# Tuning a nanobody against an IS110 family transposase

The target is an IS110 family transposase from Pseudomonadota, possibly just one domain of it.

Target sequence: MQVLYPRCAGLDVHKDTIVACVRCVSAPTHQEVRSFESTTGGLLALADWLAAHACTHVAMEATGIYWKPVWHILE

Starting nanobody, numbered sequentially along the chain: QVQLQESGGGLVQAGGSLRLSCAASGRLSSINLTGWYRQAPGKERELVATIVKNGNTYYADSVRGRFTIARDNAKNTVYLQMNSLNPEDTAVYYCNALKIDEEVPMILLYWGQGTQVTVSS

Predicted complex (target, then binder):
Amino acid sequence: MQVLYPRCAGLDVHKDTIVACVRCVSAPTHQEVRSFESTTGGLLALADWLAAHACTHVAMEATGIYWKPVWHILE
Amino acid sequence: QVQLQESGGGLVQAGGSLRLSCAASGRLSSINLTGWYRQAPGKERELVATIVKNGNTYYADSVRGRFTIARDNAKNTVYLQMNSLNPEDTAVYYCNALKIDEEVPMILLYWGQGTQVTVSS
Repeated sequence: MQVLYPRCAGLDVHKDTIVACVRCVSAPTHQEVRSFESTTGGLLALADWLAAHACTHVAMEATGIYWKPVWHILE
Repeated sequence: QVQLQESGGGLVQAGGSLRLSCAASGRLSSINLTGWYRQAPGKERELVATIVKNGNTYYADSVRGRFTIARDNAKNTVYLQMNSLNPEDTAVYYCNALKIDEEVPMILLYWGQGTQVTVSS
């Protein structure tokens, strides 16, 4: 399997909560999971956490329509 | 695709000021968050300042009142004005941009190469 992005994350976006998993493909491969509130403070904390892990690509998985409206809180 | 290039780092005496610039190859007005992180030797990379798309700004407690982040969309540049510098501000400073894709559920984070800031006593 080819590793496209050695530092990536996946987000499971819900109305009130985001569950984030960061995967760092290094020796050894490391994975960490954390939950954040879907509020301005929670989204800023999530962005900081992704940045602290030097993530470049973050995939979002949401029930239908939630991923855009949640992030519009920062607009 | 966004590319970020930092400039303005250097050596400055304690109490001095320095202005960092981050030039973007893409349109900054389409970026959801832009900001500055820093990493001192032996420490983790930490948030310094963030500016969101609507213009609101957020700062780490250690720099609040001393540092100012600003965005110039016409020049596609984000600035960090650093005043009242002290030796604890010594670090490599990285520009960062976070973009939420408009078509697929993906967030993209872009990083610059970093610029060294050294504050001597």

Every structure and every effect on binding described here is a computational prediction, not a measurement.

## Step 1: V52F

Q: What happens when a CDR2 valine becomes phenylalanine?

A: V52F ranks lower than the starting design, which remains the template, meaning the best design so far. The binder's Val52 only grazes the target's Leu74, and with Phe52 the complex has no reliable predicted arrangement. The ring may be hard to accommodate in this template, though the contacts do not show why.

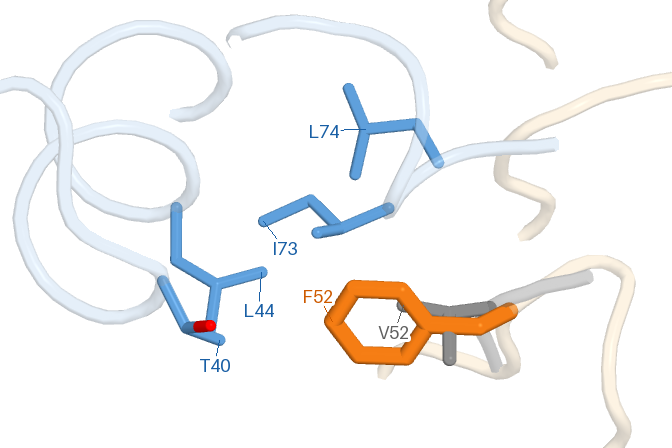
V52F near the target's Leu44 and Leu74, with the old side chain in gray, the new one in orange and target residues in blue. Only one of the repeated predictions is pictured each time, with dashes for its possible hydrogen bonds; the text counts only contacts that most of the models share.

## Step 2: M106Q+L109Y

Q: How does CDR3 respond to glutamine at 106 and tyrosine at 109?

A: The M106Q+L109Y pair ranks lower and is dropped. In the template, Met106 brushes the target strand from His57 to Met60. Leu109 nestles against the target's Leu50, Cys55 and Thr56, and forms a backbone hydrogen bond with Thr56.

The variant cannot be placed with confidence. Tyrosine could be too large for the leucine's niche, or the polar glutamine could be at fault, but this step cannot separate them.

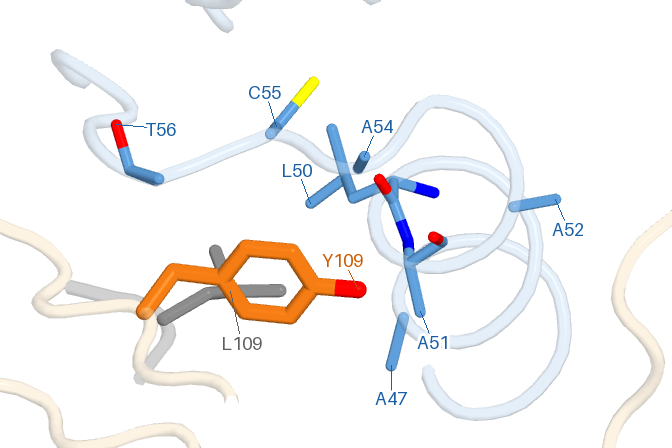
L109Y near the target's Leu50, Cys55 and Thr56, with the variant laid onto the template's pose.

## Step 3: L98P

Q: Can proline replace the leucine near the start of CDR3?

A: L98P ranks far lower, so the leucine stays. It rests against Ala47 on a target helix, while the proline variant finds no dependable docking position. Proline restricts the backbone and lacks an amide hydrogen, so it may distort the base of the loop as well as remove a hydrophobic contact.

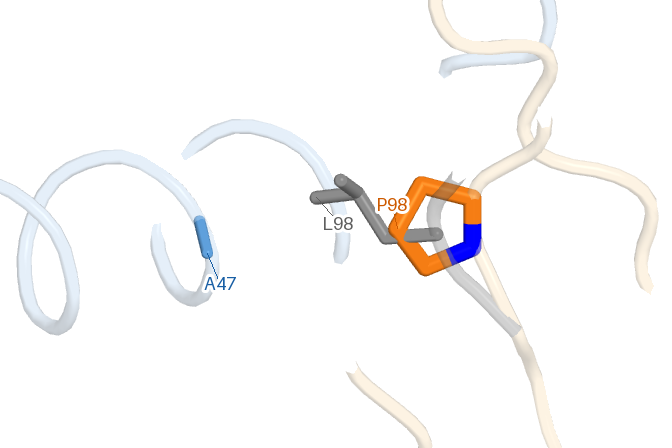
L98P beside the target's Ala47, with the variant laid onto the template's pose.

## Step 4: Y58M

Q: What does methionine do in place of the tyrosine at 58 in CDR2?

A: With Y58M the ranking is about level, and the template is unchanged. Tyr58 lies against the target's Thr40 and Leu44, whereas Met58 keeps only Leu44. This suggests that neither the aromatic ring nor the Thr40 contact is essential.

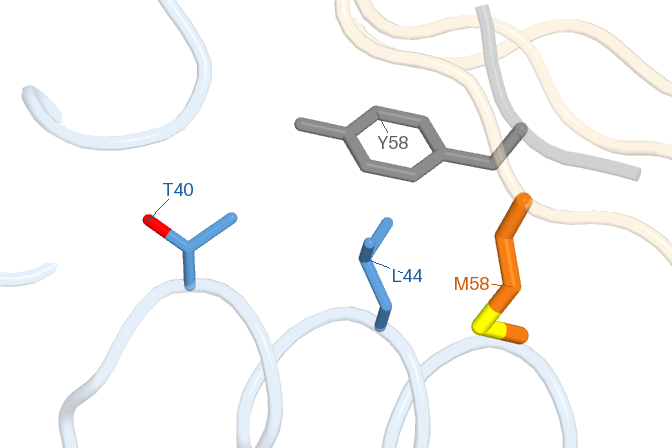
Y58M with the target's Thr40 and Leu44.

## Step 5: L98F+I107F

Q: What about phenylalanines at both 98 and 107 in CDR3?

A: L98F+I107F ranks lower and is set aside. The template's Leu98 touches the target's Ala47. Its Ile107 fits among the target's Val58, Met60 and Trp71 while hydrogen bonding to Val58, backbone to backbone.

The modelled placement of the variant is uncertain. Crowding around 107 is plausible, since isoleucine already has close neighbours there, but either ring could be responsible.

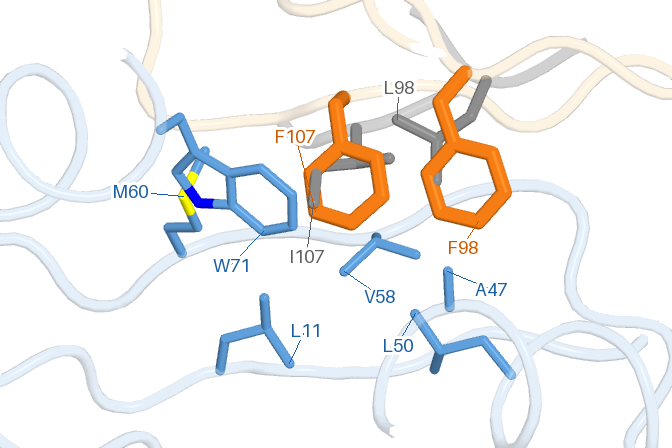
L98F+I107F with the target's Ala47, Val58, Met60 and Trp71.

## Step 6: L108Y

Q: How does tyrosine fare at position 108 of CDR3?

A: L108Y ranks higher and becomes the template. Old and new side chains both lie against His57 on the target strand. Nearby, the binder's Met106 gains contact with the target's Ala59, and Leu109 loses contact with Cys55.

A flat aromatic ring may suit the histidine better than a branched leucine does. A small shift of the loop along the strand could also contribute.

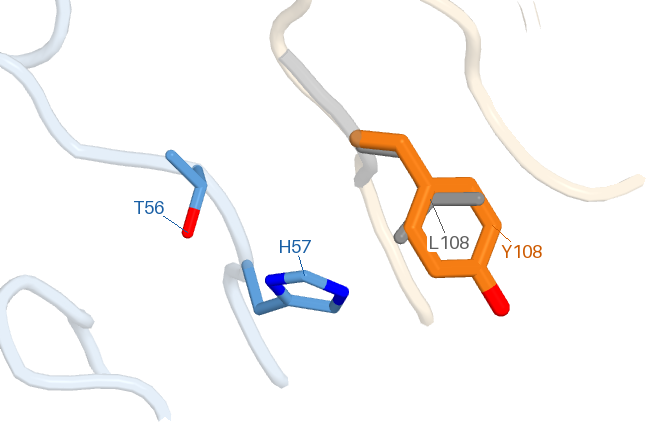
L108Y beside the target's Thr56 and His57.

## Step 7: V52F

Q: With Tyr108 in place, what does phenylalanine at 52 do?

A: V52F again ranks lower, and valine is kept. Val52 now sits properly against the target's Leu74, but the phenylalanine version yields no trustworthy model of the complex. Tyr108 alone does not appear to make this change acceptable.

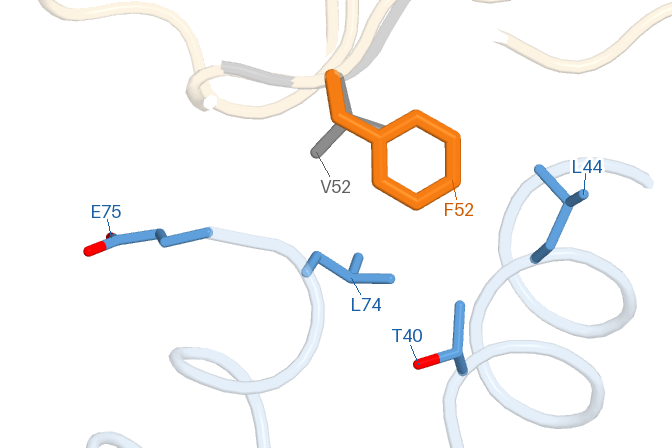
V52F with the target's Leu44, Leu74 and Glu75.

## Step 8: Y58F

Q: What if the binder's Tyr58 loses its hydroxyl group?

A: The Y58F variant ranks far lower and is discarded. Tyr58 leans on the target's Leu44 in this template, and with Phe58 the binder has no convincing placement.

The contacts do not explain so large a drop. No hydrogen bond from the hydroxyl is evident, and methionine, which also lacks one, was tolerated in the starting design.

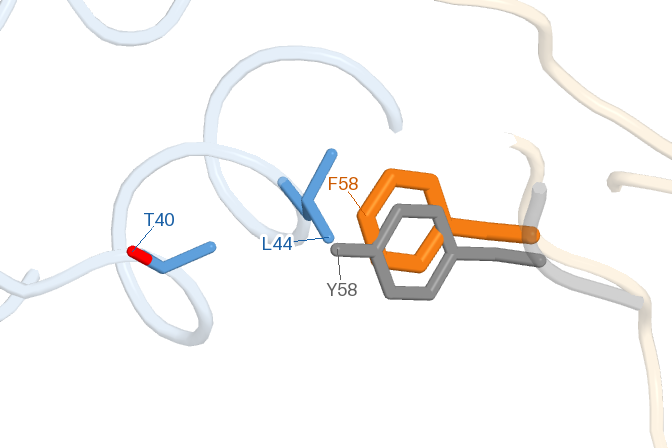
Y58F near the target's Thr40 and Leu44.

## Step 9: L33F

Q: What comes of putting phenylalanine at 33 in CDR1?

A: L33F ranks far lower, leaving the template as it is. Leu33 makes a hydrophobic contact with the target's Leu74, while the Phe33 complex cannot be modelled confidently. Phenylalanine is also hydrophobic, so its size or rigid shape is the likelier problem.

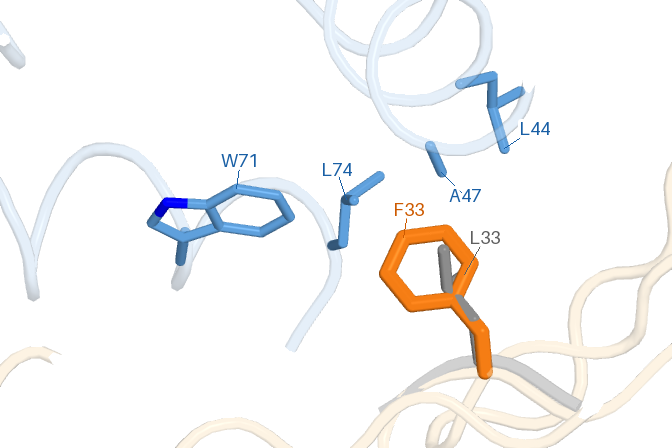
L33F among the target's Leu44, Ala47, Trp71 and Leu74.

## Step 10: Y58R

Q: How does a positive charge play out at binder position 58?

A: Y58R ranks far higher and is carried forward. Arg58 keeps the tyrosine's contact with the target's Leu44 and adds a salt bridge to Asp48, one helical turn along. Arginine seems well matched here, with a hydrocarbon stem for the leucine and a charged tip for the aspartate.

Other contacts shift too. In the binder's framework, Tyr37 now meets the target's Asp48, and Arg45 and Trp111 reach Ala54. The binder's Asn54 loses its side-by-side contact with Glu75, and Leu98 eases away from Ala47. The salt bridge is the likeliest source of the gain, perhaps helped by this reseating.

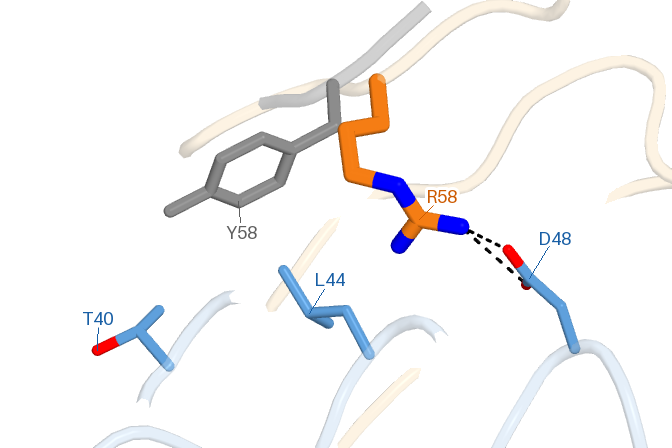
Y58R with the target's Thr40, Leu44 and Asp48.

## Step 11: V52F

Q: What does phenylalanine at 52 do in a template carrying Arg58?

A: This time V52F ranks about the same, and it is not adopted. Val52 touches the target's Leu74, whereas Phe52 meets Leu44 instead. The binder's Leu47 loses contact with the target's Asp48, and its Lys53 with Glu75.

These gains and losses may roughly cancel. Arg58 is the only difference from step 7, so tolerance of the ring appears to depend on its surroundings.

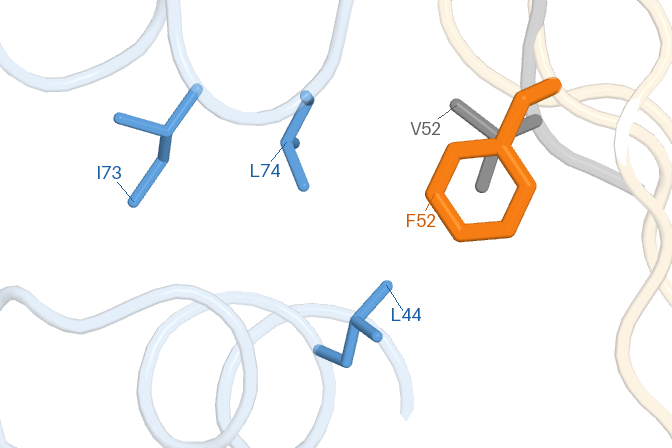
V52F with the target's Leu44, Ile73 and Leu74.

## Step 12: L98F

Q: How does phenylalanine at 98 do as a single change?

A: L98F leaves the ranking essentially where it was, so Leu98 stays. The leucine only skims the target's Ala47, while Phe98 reaches both Ala47 and Trp71. The extra contact brings no clear predicted benefit. Its tolerance casts suspicion on I107F in step 5, although the template has since changed.

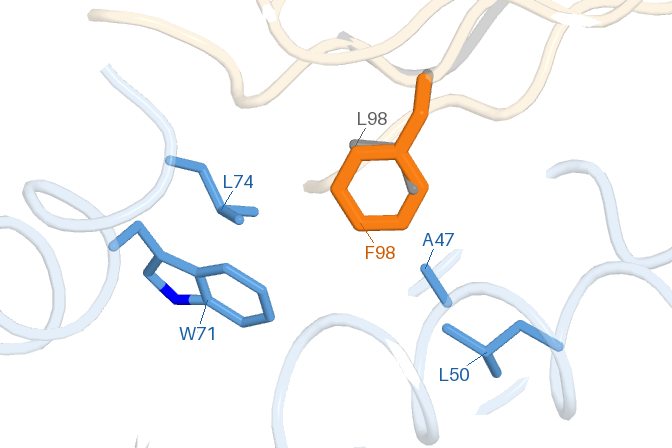
L98F with the target's Ala47, Leu50, Trp71 and Leu74.

## Step 13: N32L

Q: What happens when a polar CDR1 residue turns hydrophobic?

A: N32L ranks on a par with the template and is not kept. Asn32 touches the target's Leu74 and hydrogen bonds to its backbone. Leu32 gives up that bond but spreads across Trp71, Leu74 and Glu75, and the binder's Lys53 gains a salt bridge with Glu75. It looks like an even trade.

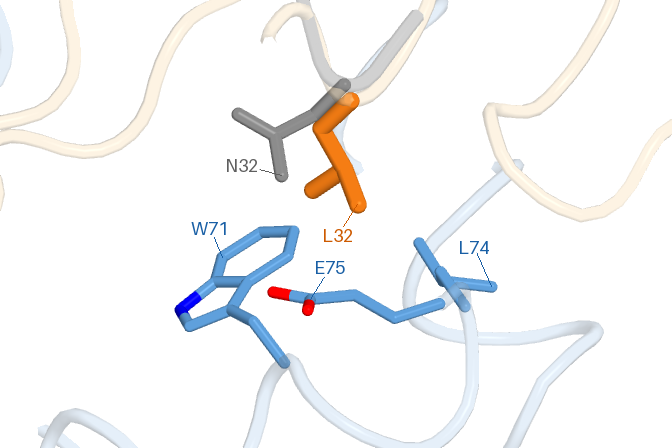
N32L with the target's Trp71, Leu74 and Glu75.

## Step 14: I107Y

Q: How is tyrosine received at position 107 of CDR3?

A: With I107Y the design ranks far lower, and isoleucine is retained. Ile107 tucks between the target's Val58, Met60 and Trp71, with its backbone bonded to Val58. The tyrosine variant has no credible binding mode.

Both designs with an aromatic residue here have ranked lower. That suggests a snug hydrophobic site where a ring could disturb the backbone pairing.

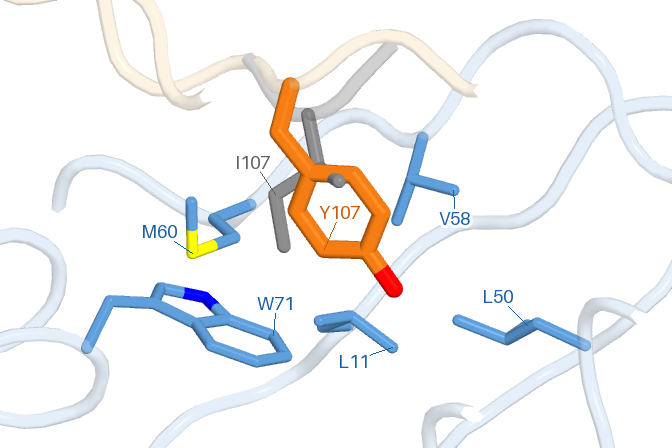
I107Y among the target's Leu11, Leu50, Val58, Met60 and Trp71.

## Step 15: R58H+P105I

Q: What follows from histidine at 58 in CDR2 together with isoleucine at 105 in CDR3?

A: R58H+P105I ranks far lower, and neither change is taken up. The template's Arg58 contacts the target's Leu44 and pairs with Asp48. Pro105 rests on the target's Met60 and Trp67 and makes a backbone hydrogen bond with Met60.

The prediction settles on no firm arrangement for the variant. Histidine is shorter and mostly uncharged, so it probably forfeits the salt bridge, and removing proline may loosen CDR3. The blame cannot be divided between them.

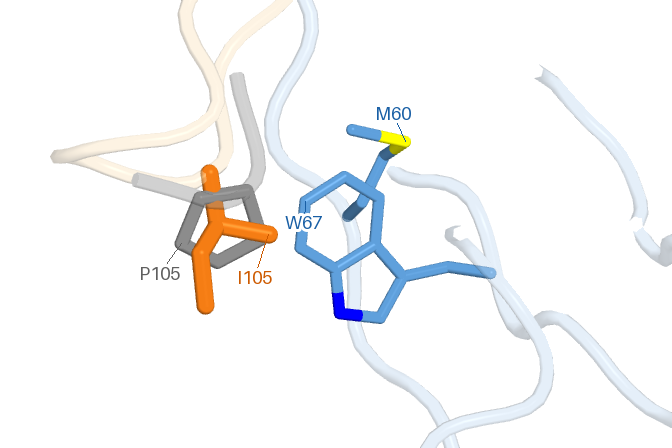
P105I with the target's Met60 and Trp67.

## Step 16: V52F+L98F

Q: What do phenylalanines at 52 and 98 do together?

A: V52F+L98F ranks higher and becomes the template. Where Val52 touches only the target's Leu74, Phe52 spans Leu44 and Leu74. Phe98 replaces a marginal contact at Ala47 with fuller contact against Ala47 and Trp71.

Each change alone made little difference to this same template, so the gain belongs to the pair. Together the rings may fill the hydrophobic surface between the target's helices more completely than either can alone.

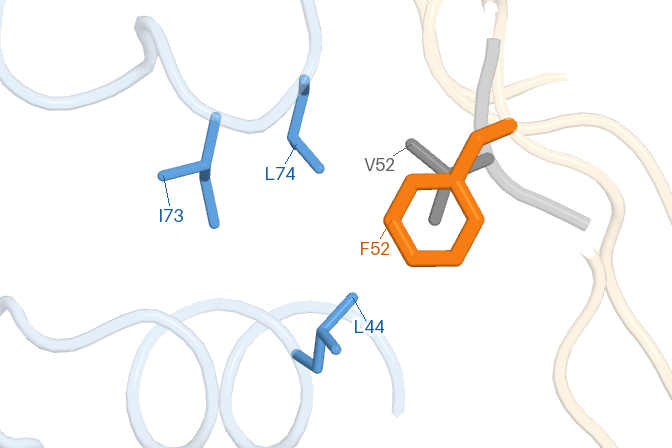
V52F with the target's Leu44, Ile73 and Leu74.

## The resulting design

The best design overall carries V52F+Y58R+L98F+L108Y. It ranks far higher than the starting nanobody, and its interface is predicted with confidence.

Final sequence: QVQLQESGGGLVQAGGSLRLSCAASGRLSSINLTGWYRQAPGKERELVATIFKNGNTRYADSVRGRFTIARDNAKNTVYLQMNSLNPEDTAVYYCNAFKIDEEVPMIYLYWGQGTQVTVSS

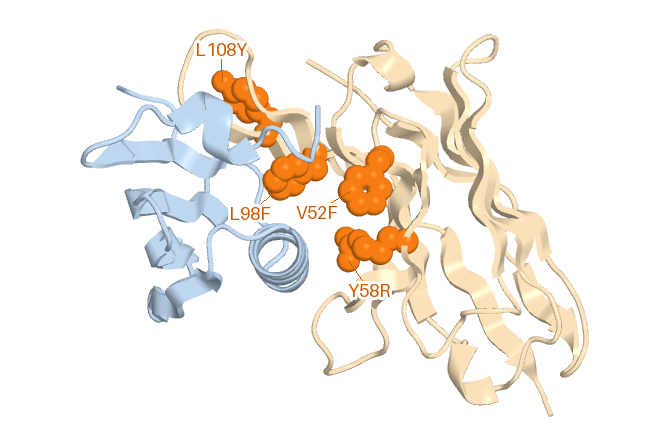
The final complex, with the target in pale blue, the binder in pale orange and the side chains that differ from the start as orange spheres.

## What this target wants from a binder

The predictions favor a CDR3 that runs alongside the target's strand, with the backbones of binder residues 105, 107 and 109 bonded to Met60, Val58 and Thr56. The preferred design keeps proline at 105 and aliphatic side chains at 107 and 109, and has tyrosine at 108 against the target's His57.

On the helical face, they favor arginine at binder position 58, where it can reach both Leu44 and Asp48. The framework's Tyr37 also hydrogen bonds to Asp48, and Trp111 covers the target's Ala51 and Ala54.

The hydrophobic patch formed by the target's Leu44, Ala47, Trp71 and Leu74 is best served in these models by the binder's Leu33 and Ile100 with phenylalanines at 52 and 98. Those rings help as a pair, in a design that already has Arg58. At the edge of the patch, asparagine and leucine do about equally well at 32.

The predictions argue against proline at 98, phenylalanine at 33 or 58, and aromatic residues at 107, most clearly tyrosine. They also disfavor M106Q+L109Y and R58H+P105I, though only as pairs.